The target is the PBP1b-binding outer membrane lipoprotein LpoB from Mucilaginibacter.

Target sequence: MKKIILPIIAAFIISGCADNKAQEKAALDSVLAIHEKVMGSDESLLKNKTLLDSLLKKDTTALLKDSVTRHLSEVINADSAMDNWMHNFDADLTGKLPVERMIYLRSQKKMITKVDSQINAALLASDRYLKNMKMK

Starting binder: NEELDKMIEALEDMLEVIRDLIVVVKDAYEKVDAALAAMDDDDDDDEEDELIDISFSLAFILIDLFEIDKDLKTAISELRKERDDSQ

Here is the predicted structure of the unmutated complex.
């Protein structure tokens, strides 16, 4: 199996010299599409952070403060991961070789996908928590 | 407080400008995509390379505009919180 996979990968690389630009552009498009999806969560993160901050200021019991702080921390961490990715996205891709840009874009796609997953988990948990607190 | 309301309004106006720029940059990105798709397998690899470089530059600008959009929303949220706390 590994011996068959290596020749297939080598043949793809060799025959793909004319396709490198198309693959690179598709990778860029994919990163941008995932990033735009991630930005669709921006207002929800801000809303839940604001609500959790308000609960933290109102409340007095140690157990309630602990649970609010845990959900608040996850929302803040997800928001920071989004910010860090945007701040660190390297604009100097034009100075890189096509293979270097492709490696970078594949790495960035994996990173922004993980950010998306982290955001969805933080929002799901905080939404459920806030809904239960709203029952009061 | 009227001063906080005016600051919030100014930032909301800036947010609208940023969102308009996002639309313009996305449109430019799509036009470069169309130009690339219309190119044949011809002799002008330099033109294709330039269009791809423009795509990367537009992508960077777009991500920067989204970062500014997010920062403006955060600033507006902080000012609204300060306004509410001062009542």

All structures and binding effects here are predicted by computation, not measured.

## Step 1

Problem: In the binder's second helix, Lys70 pairs with the target's Asp79 and Asp83, and Asp85 with its Lys57. Rate p.Lys70Arg/p.Asp85Ala as positive, negative or null for predicted affinity.

Solution: Null, most likely, so the start remains the current lead. Arg70 adds a salt bridge to the target's Asp42, while Ala85 loses its partner. The changes may cancel.

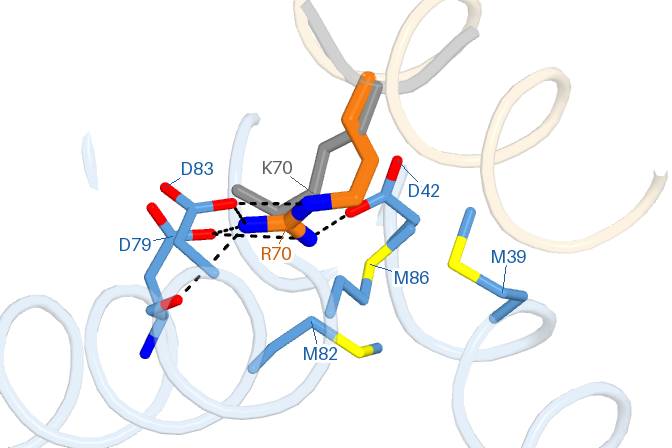
p.Lys70Arg near the target's Asp42, Asp79 and Asp83, with the old side chain gray, the new orange and the target blue. In every panel, a dashed line is a polar contact in that particular model; the description keeps to bonds found in a majority of the models.

## Step 2

Problem: Binder Asp53 has no steady partner, while Phe66 rests against the target's His35 and Met39. Is p.Asp53Gly/p.Phe66Ile likely to make the binder stickier?

Solution: No, it is predicted to be far less sticky, with no reliable placement, and is dropped. Glycine may loosen the second helix, or isoleucine may cover less surface than the ring.

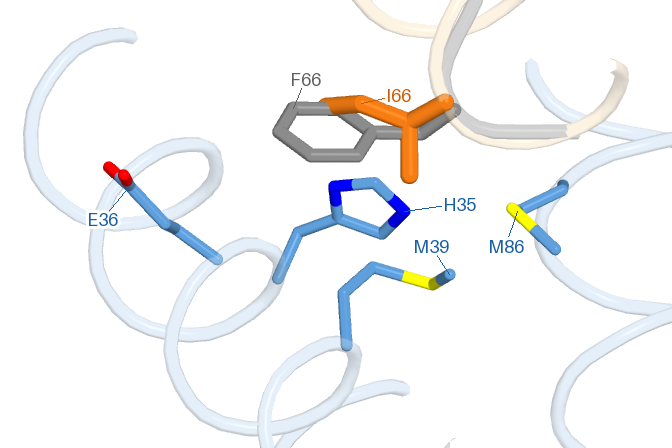
p.Phe66Ile laid onto the earlier pose, near the target's His35 and Met39.

## Step 3

Problem: Binder Ser55 touches the target's Lys25, and Asp53 is unpaired. Label p.Asp53Glu/p.Ser55Asp beneficial, detrimental or neutral.

Solution: Strongly detrimental in the prediction, and discarded. Glu53 and Asp55 form salt bridges with the target's Arg101 and Lys25, but binder Phe56 and Ile63 lose hydrophobic contacts. The new charges perhaps disturb that packing.

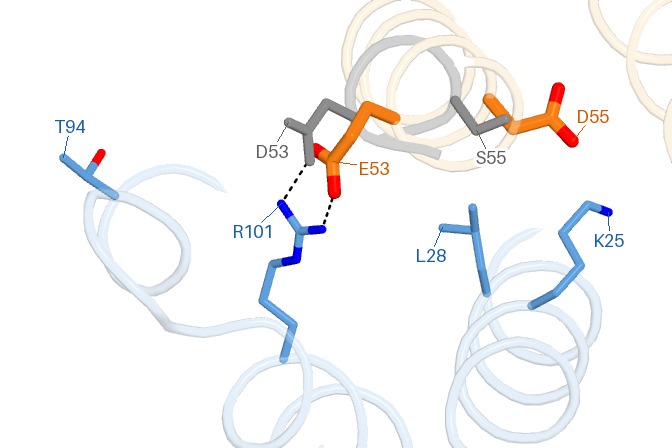
p.Asp53Glu/p.Ser55Asp near the target's Lys25 and Arg101.

## Step 4

Problem: Binder Phe56, midway along the second helix, lies against the target's Glu24, Leu28, Leu93, Arg101 and Leu105. Does p.Phe56Leu push affinity up or down?

Solution: Far down, by prediction, with no dependable pose, so Phe56 stays. Leucine is hydrophobic too, but probably too small to span this patch.

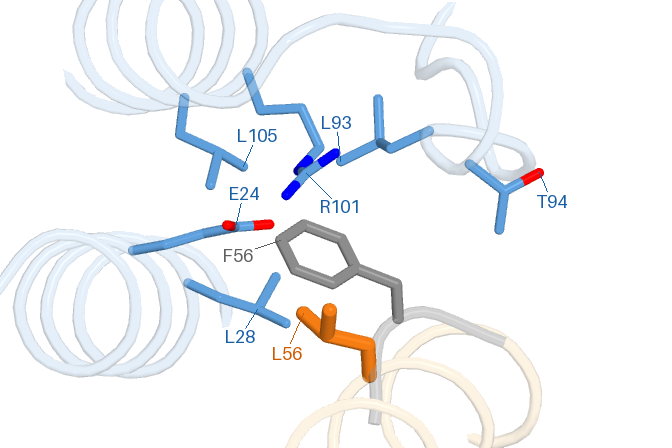
p.Phe56Leu among the target's Leu28, Leu93 and Leu105.

## Step 5

Problem: Binder Phe66 contacts the target's His35 and Met39. Is p.Phe66Tyr positive, negative or null for affinity?

Solution: Positive, the prediction says, and this becomes the current lead. Tyrosine keeps both contacts and hydrogen-bonds to the target's Glu36, while binder Phe60 now touches its Asp90. The added hydroxyl likely helps by reaching a polar partner without sacrificing the ring.

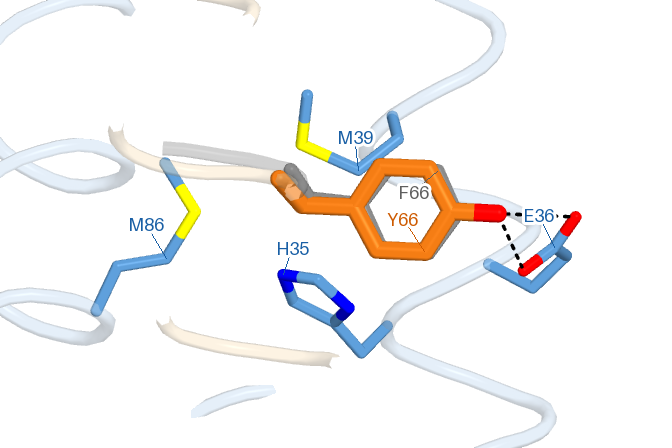
p.Phe66Tyr beside the target's His35, Glu36 and Met39.

## Step 6

Problem: Leu36, in the binder's first helix, touches the target's Lys25, and Lys70 pairs with its Asp79 and Asp83. Would p.Leu36Lys/p.Lys70Pro make the binder stickier?

Solution: No, far less sticky as modelled, and the unplaceable variant is rejected. Proline removes the charge and probably distorts the helix, while Lys36 may repel the target's Lys25.

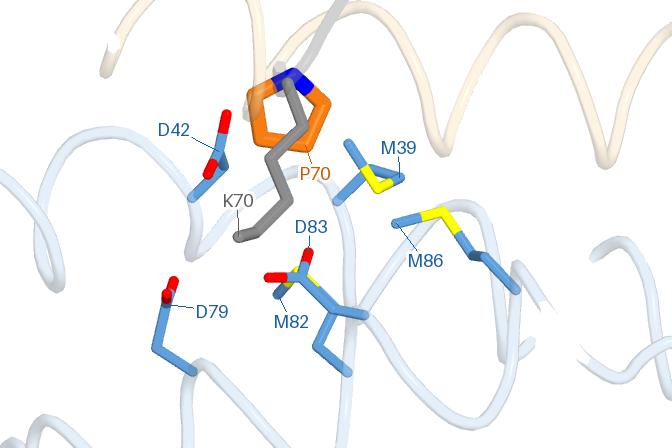
p.Lys70Pro laid onto the earlier pose, near the target's Asp79 and Asp83.

## Step 7

Problem: Binder Lys73 bridges to the target's Asp42 and Glu43. Choose beneficial, detrimental or neutral for p.Lys73Trp.

Solution: Predicted detrimental, and not kept. Tryptophan reaches the target's Leu46 but forfeits both salt bridges, and binder Tyr66 loses its hydrogen bond. This acidic spot seems to prefer a positive charge.

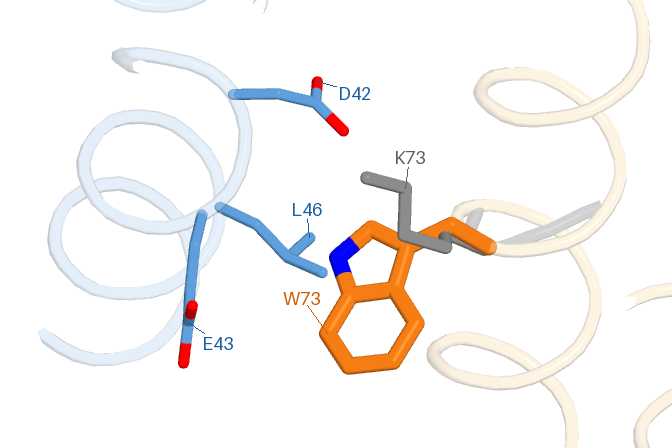
p.Lys73Trp near the target's Asp42, Glu43 and Leu46.

## Step 8

Problem: Ile52, in the binder's second helix, leans on the target's Lys21. Which way does p.Ile52Ala move affinity?

Solution: Sharply down in the model, with no trustworthy pose, so Ile52 stays. Alanine may be too short to cover the lysine's hydrocarbon stem, though one contact hardly explains so large a loss.

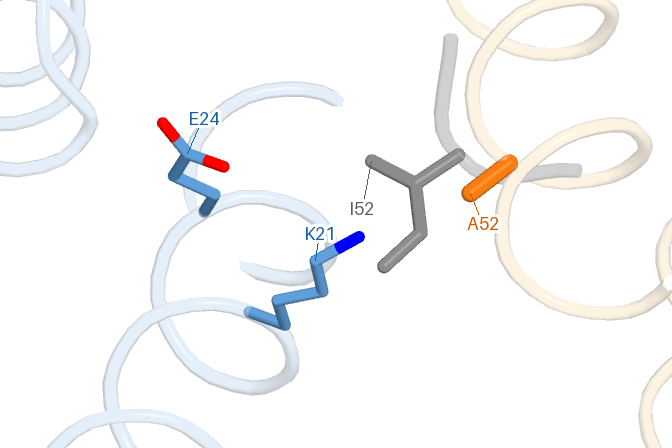
p.Ile52Ala near the target's Lys21 and Glu24.

## Step 9

Problem: Binder Asp45 pairs with the target's Lys21, and Lys73 with its Asp42 and Glu43. Rate p.Asp45Asn/p.Lys73Arg as positive, negative or null.

Solution: Negative for predicted affinity, and set aside. Uncharged Asn45 only grazes Lys21, and Arg73 holds Asp42 alone. Weaker charge pairing is plausible, but neither swap is isolated.

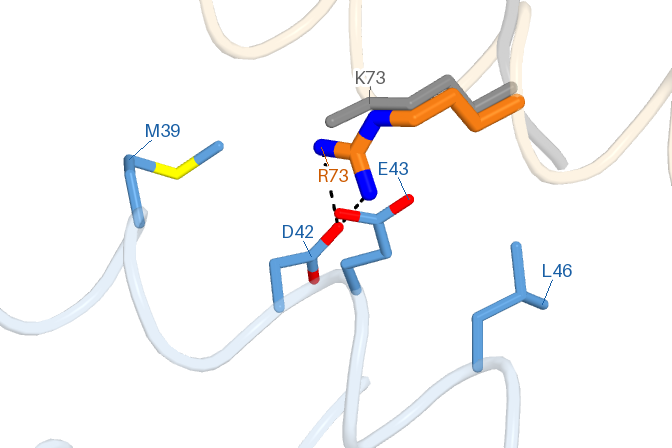
p.Lys73Arg near the target's Asp42 and Glu43.

## Step 10

Problem: First-helix Tyr29 hydrogen-bonds to the target's Lys25 and Asp29, while binder Phe56 covers its Leu28, Leu93 and Leu105. Is the binder stickier with p.Tyr29Arg/p.Phe56Trp?

Solution: No, it is expected to be about unchanged, and the current lead stands. Arg29 pairs with the target's Asp29 but sits near the like-charged Lys25. Trp56 keeps Leu28 and Leu93 but misses Leu105. Gains and losses may balance.

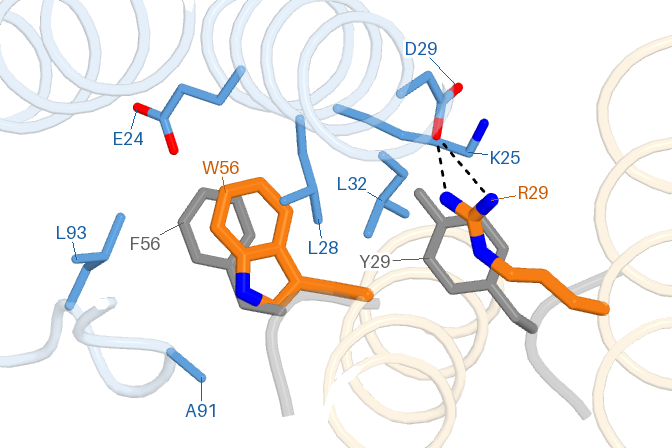
p.Tyr29Arg/p.Phe56Trp near the target's Lys25, Leu28, Asp29 and Leu93.

## Step 11

Problem: Binder Ser55 touches the target's Lys25, and Lys70 pairs with its Asp79 and Asp83. Is p.Ser55Ala/p.Lys70Arg beneficial, detrimental or neutral?

Solution: Beneficial as computed, and both swaps join the current lead. Ala55 keeps its contact and may steady the helix. Arg70's broad charged tip engages the target's Asp42, Asp79 and Asp83, while its stem meets Met39, Met82 and Met86. Arginine brought no net gain in step 1, so the credit remains uncertain.

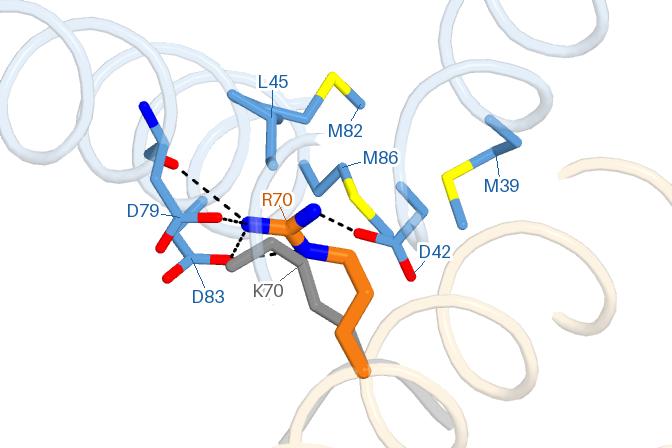
p.Lys70Arg among the target's Asp42, Asp79, Met82 and Asp83.

## Step 12

Problem: Binder Phe56 covers the target's Leu28, Leu93 and Leu105, and Ile63 nestles among its Leu32, His35, Met86 and Phe89. Does p.Phe56Ile/p.Ile63Arg raise or lower affinity?

Solution: Predicted affinity falls steeply, no convincing pose emerges, and the pair is dropped. Losing the ring could suffice, as in step 4, and arginine probably suits its oily surroundings poorly.

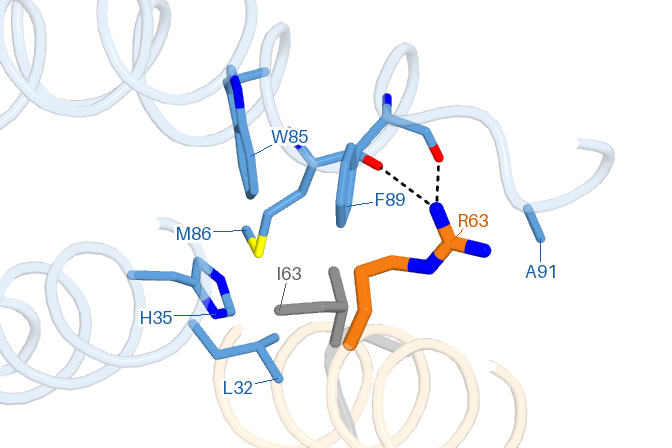
p.Ile63Arg near the target's Leu32, Met86 and Phe89.

## Step 13

Problem: First-helix Arg19 of the binder pairs with the target's Glu43. Is p.Arg19Lys positive, negative or null?

Solution: Most likely null for predicted affinity, so Arg19 stays. Lys19 finds no steady partner, and binder Lys73 also releases Glu43. These bridges appear dispensable, so losing Glu43 alone probably does not explain steps 7 and 9.

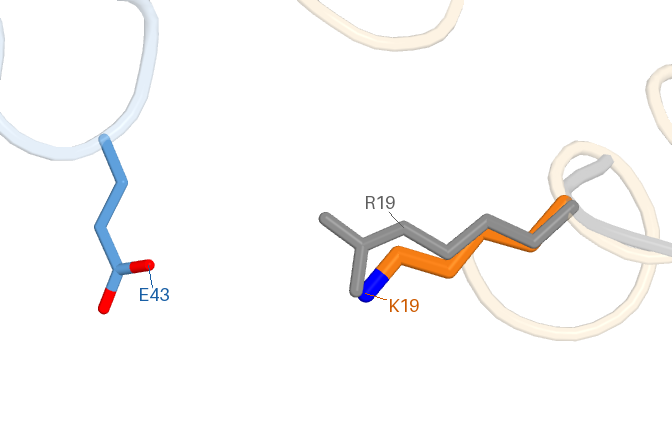
p.Arg19Lys near the target's Glu43.

## Step 14

Problem: Binder Ile63 sits against the target's Leu32, Met86 and Phe89, and Arg70 engages three target aspartates. Does p.Ile63Leu/p.Arg70Glu make the binder stickier?

Solution: No, it is modelled as far less sticky, without a credible pose, and is discarded. Glutamate among aspartates is probably repelled, which leaves leucine's own effect unknown.

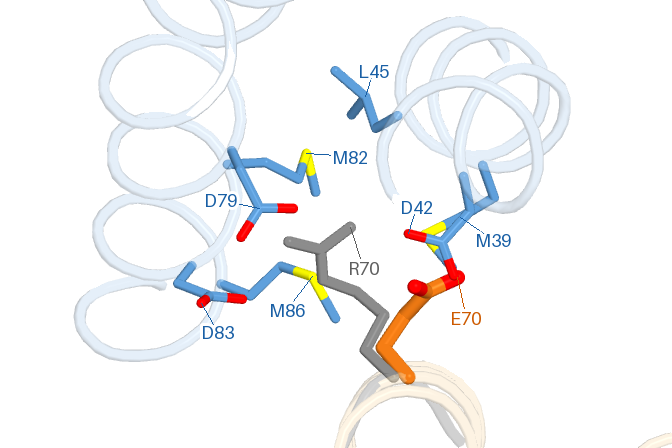
p.Arg70Glu laid onto the earlier pose, near the target's Asp42, Asp79 and Asp83.

## Step 15

Problem: Binder Phe56 contacts the target's Glu24, Leu28, Leu93 and Leu105, and Phe60 touches Ala91 in a target loop. Label p.Phe56Trp/p.Phe60Gln beneficial, detrimental or neutral.

Solution: Predicted beneficial, giving a new current lead. Trp56 hydrogen-bonds to the target's Glu24 and adds Ala91 and Tyr104 to the leucines it covers. Gln60 hydrogen-bonds to the loop backbone at Phe89 and Ala91. An amide plausibly suits exposed backbone, though neither swap is tested alone.

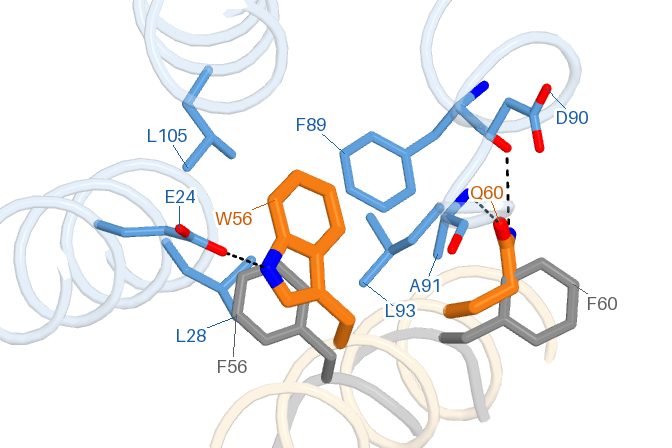
p.Phe56Trp/p.Phe60Gln near the target's Glu24, Phe89, Ala91 and Leu93.

## Step 16

Problem: Ser77, late in the binder's second helix, touches the target's Leu46. Does p.Ser77Ala send affinity up or down?

Solution: Neither direction, the prediction suggests, so Ser77 stays. Alanine makes the same contact, implying that the hydroxyl matters little.

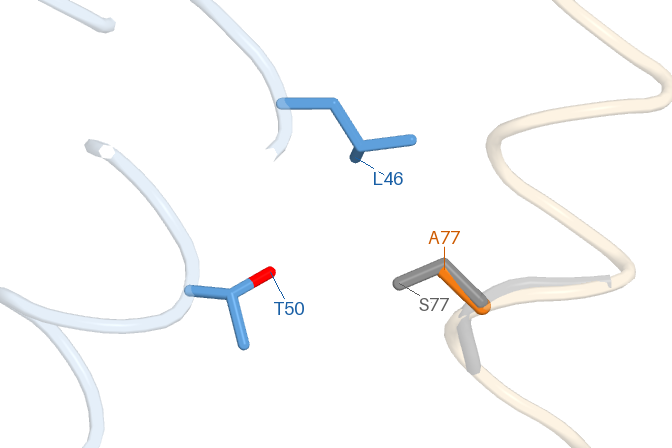
p.Ser77Ala near the target's Leu46 and Thr50.

## Step 17

Problem: In the binder's first helix, Lys6 has no steady partner, while Asp33 pairs with the target's Lys25 close to its Asp29. Rate p.Lys6Glu/p.Asp33Ser as positive, negative or null.

Solution: Null as computed, and not adopted. Glu6 remains unpaired and Ser33 hydrogen-bonds to Lys25. Relief from like-charge repulsion may offset the lost salt bridge.

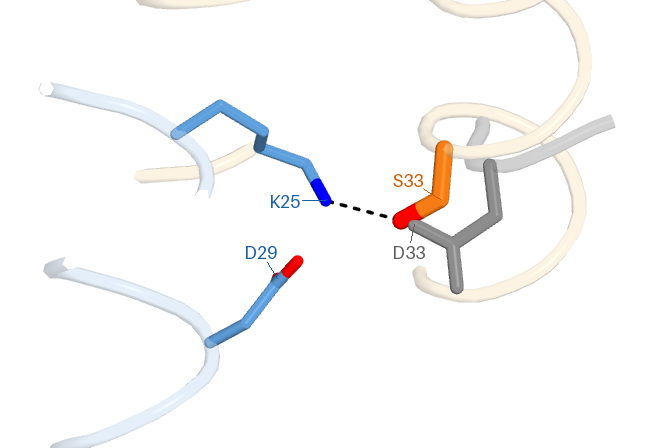
p.Asp33Ser near the target's Lys25 and Asp29.

## Step 18

Problem: Binder Trp56 hydrogen-bonds to the target's Glu24 and covers its leucine patch, while Arg70 holds three target aspartates. Is p.Trp56Tyr/p.Arg70Lys likely to add stickiness?

Solution: No, predicted binding is about unchanged, and the current lead stays. Tyr56 preserves the hydrogen bond and most packing, and Lys70 still pairs with the target's Asp79 and Asp83. A ring and a positive charge seem to be the essentials.

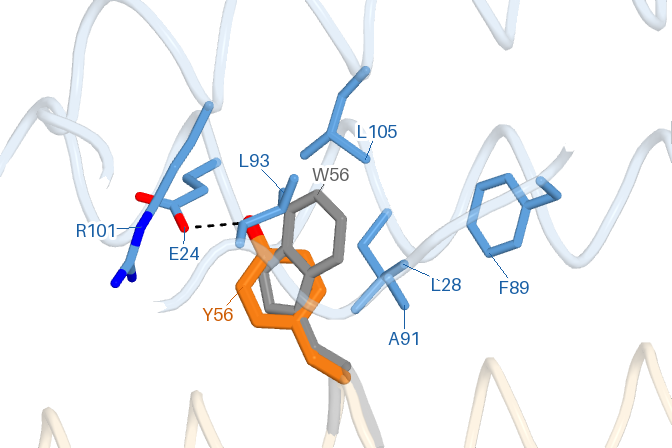
p.Trp56Tyr near the target's Glu24, Leu28, Leu93 and Leu105.

## What the target wants

The best design comes from step 15 and carries p.Ser55Ala/p.Phe56Trp/p.Phe60Gln/p.Phe66Tyr/p.Lys70Arg. It is predicted to bind far better than the start, with a confidently modelled interface.

Final binder: NEELDKMIEALEDMLEVIRDLIVVVKDAYEKVDAALAAMDDDDDDDEEDELIDIAWSLAQILIDLYEIDRDLKTAISELRKERDDSQ

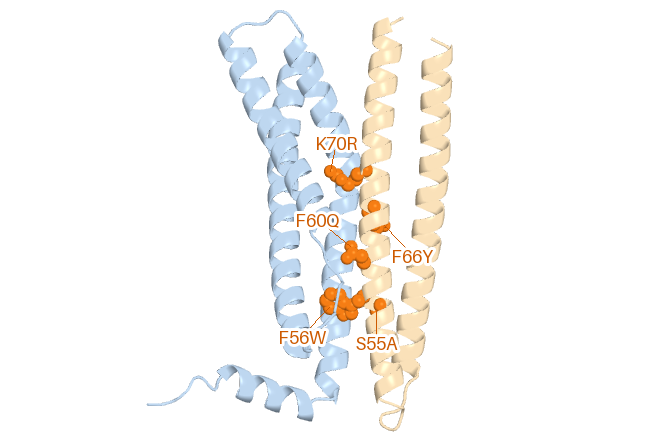
The final complex, with the target pale blue, the binder pale orange and the changed side chains as orange spheres.

The predictions favor an interface carried by the binder's second helix. Position 56 wants an aromatic ring over the target's Leu28, Leu93 and Leu105, and position 66 a tyrosine reaching its Glu36. Isoleucine suits position 52, against the target's Lys21, and appears to suit 63, against its Leu32, Met86 and Phe89. Arginine or lysine at 70 and lysine at 73 complement the target's aspartates. Ala55 and the backbone-binding Gln60 are favored too, though each only in combination.

The predictions argue against shrinking positions 52 or 56 and against tryptophan at 73. From paired swaps, they also warn against proline or glutamate at 70, arginine at 63, glycine at 53 with isoleucine at 66, and salt bridges gained at the expense of hydrophobic packing.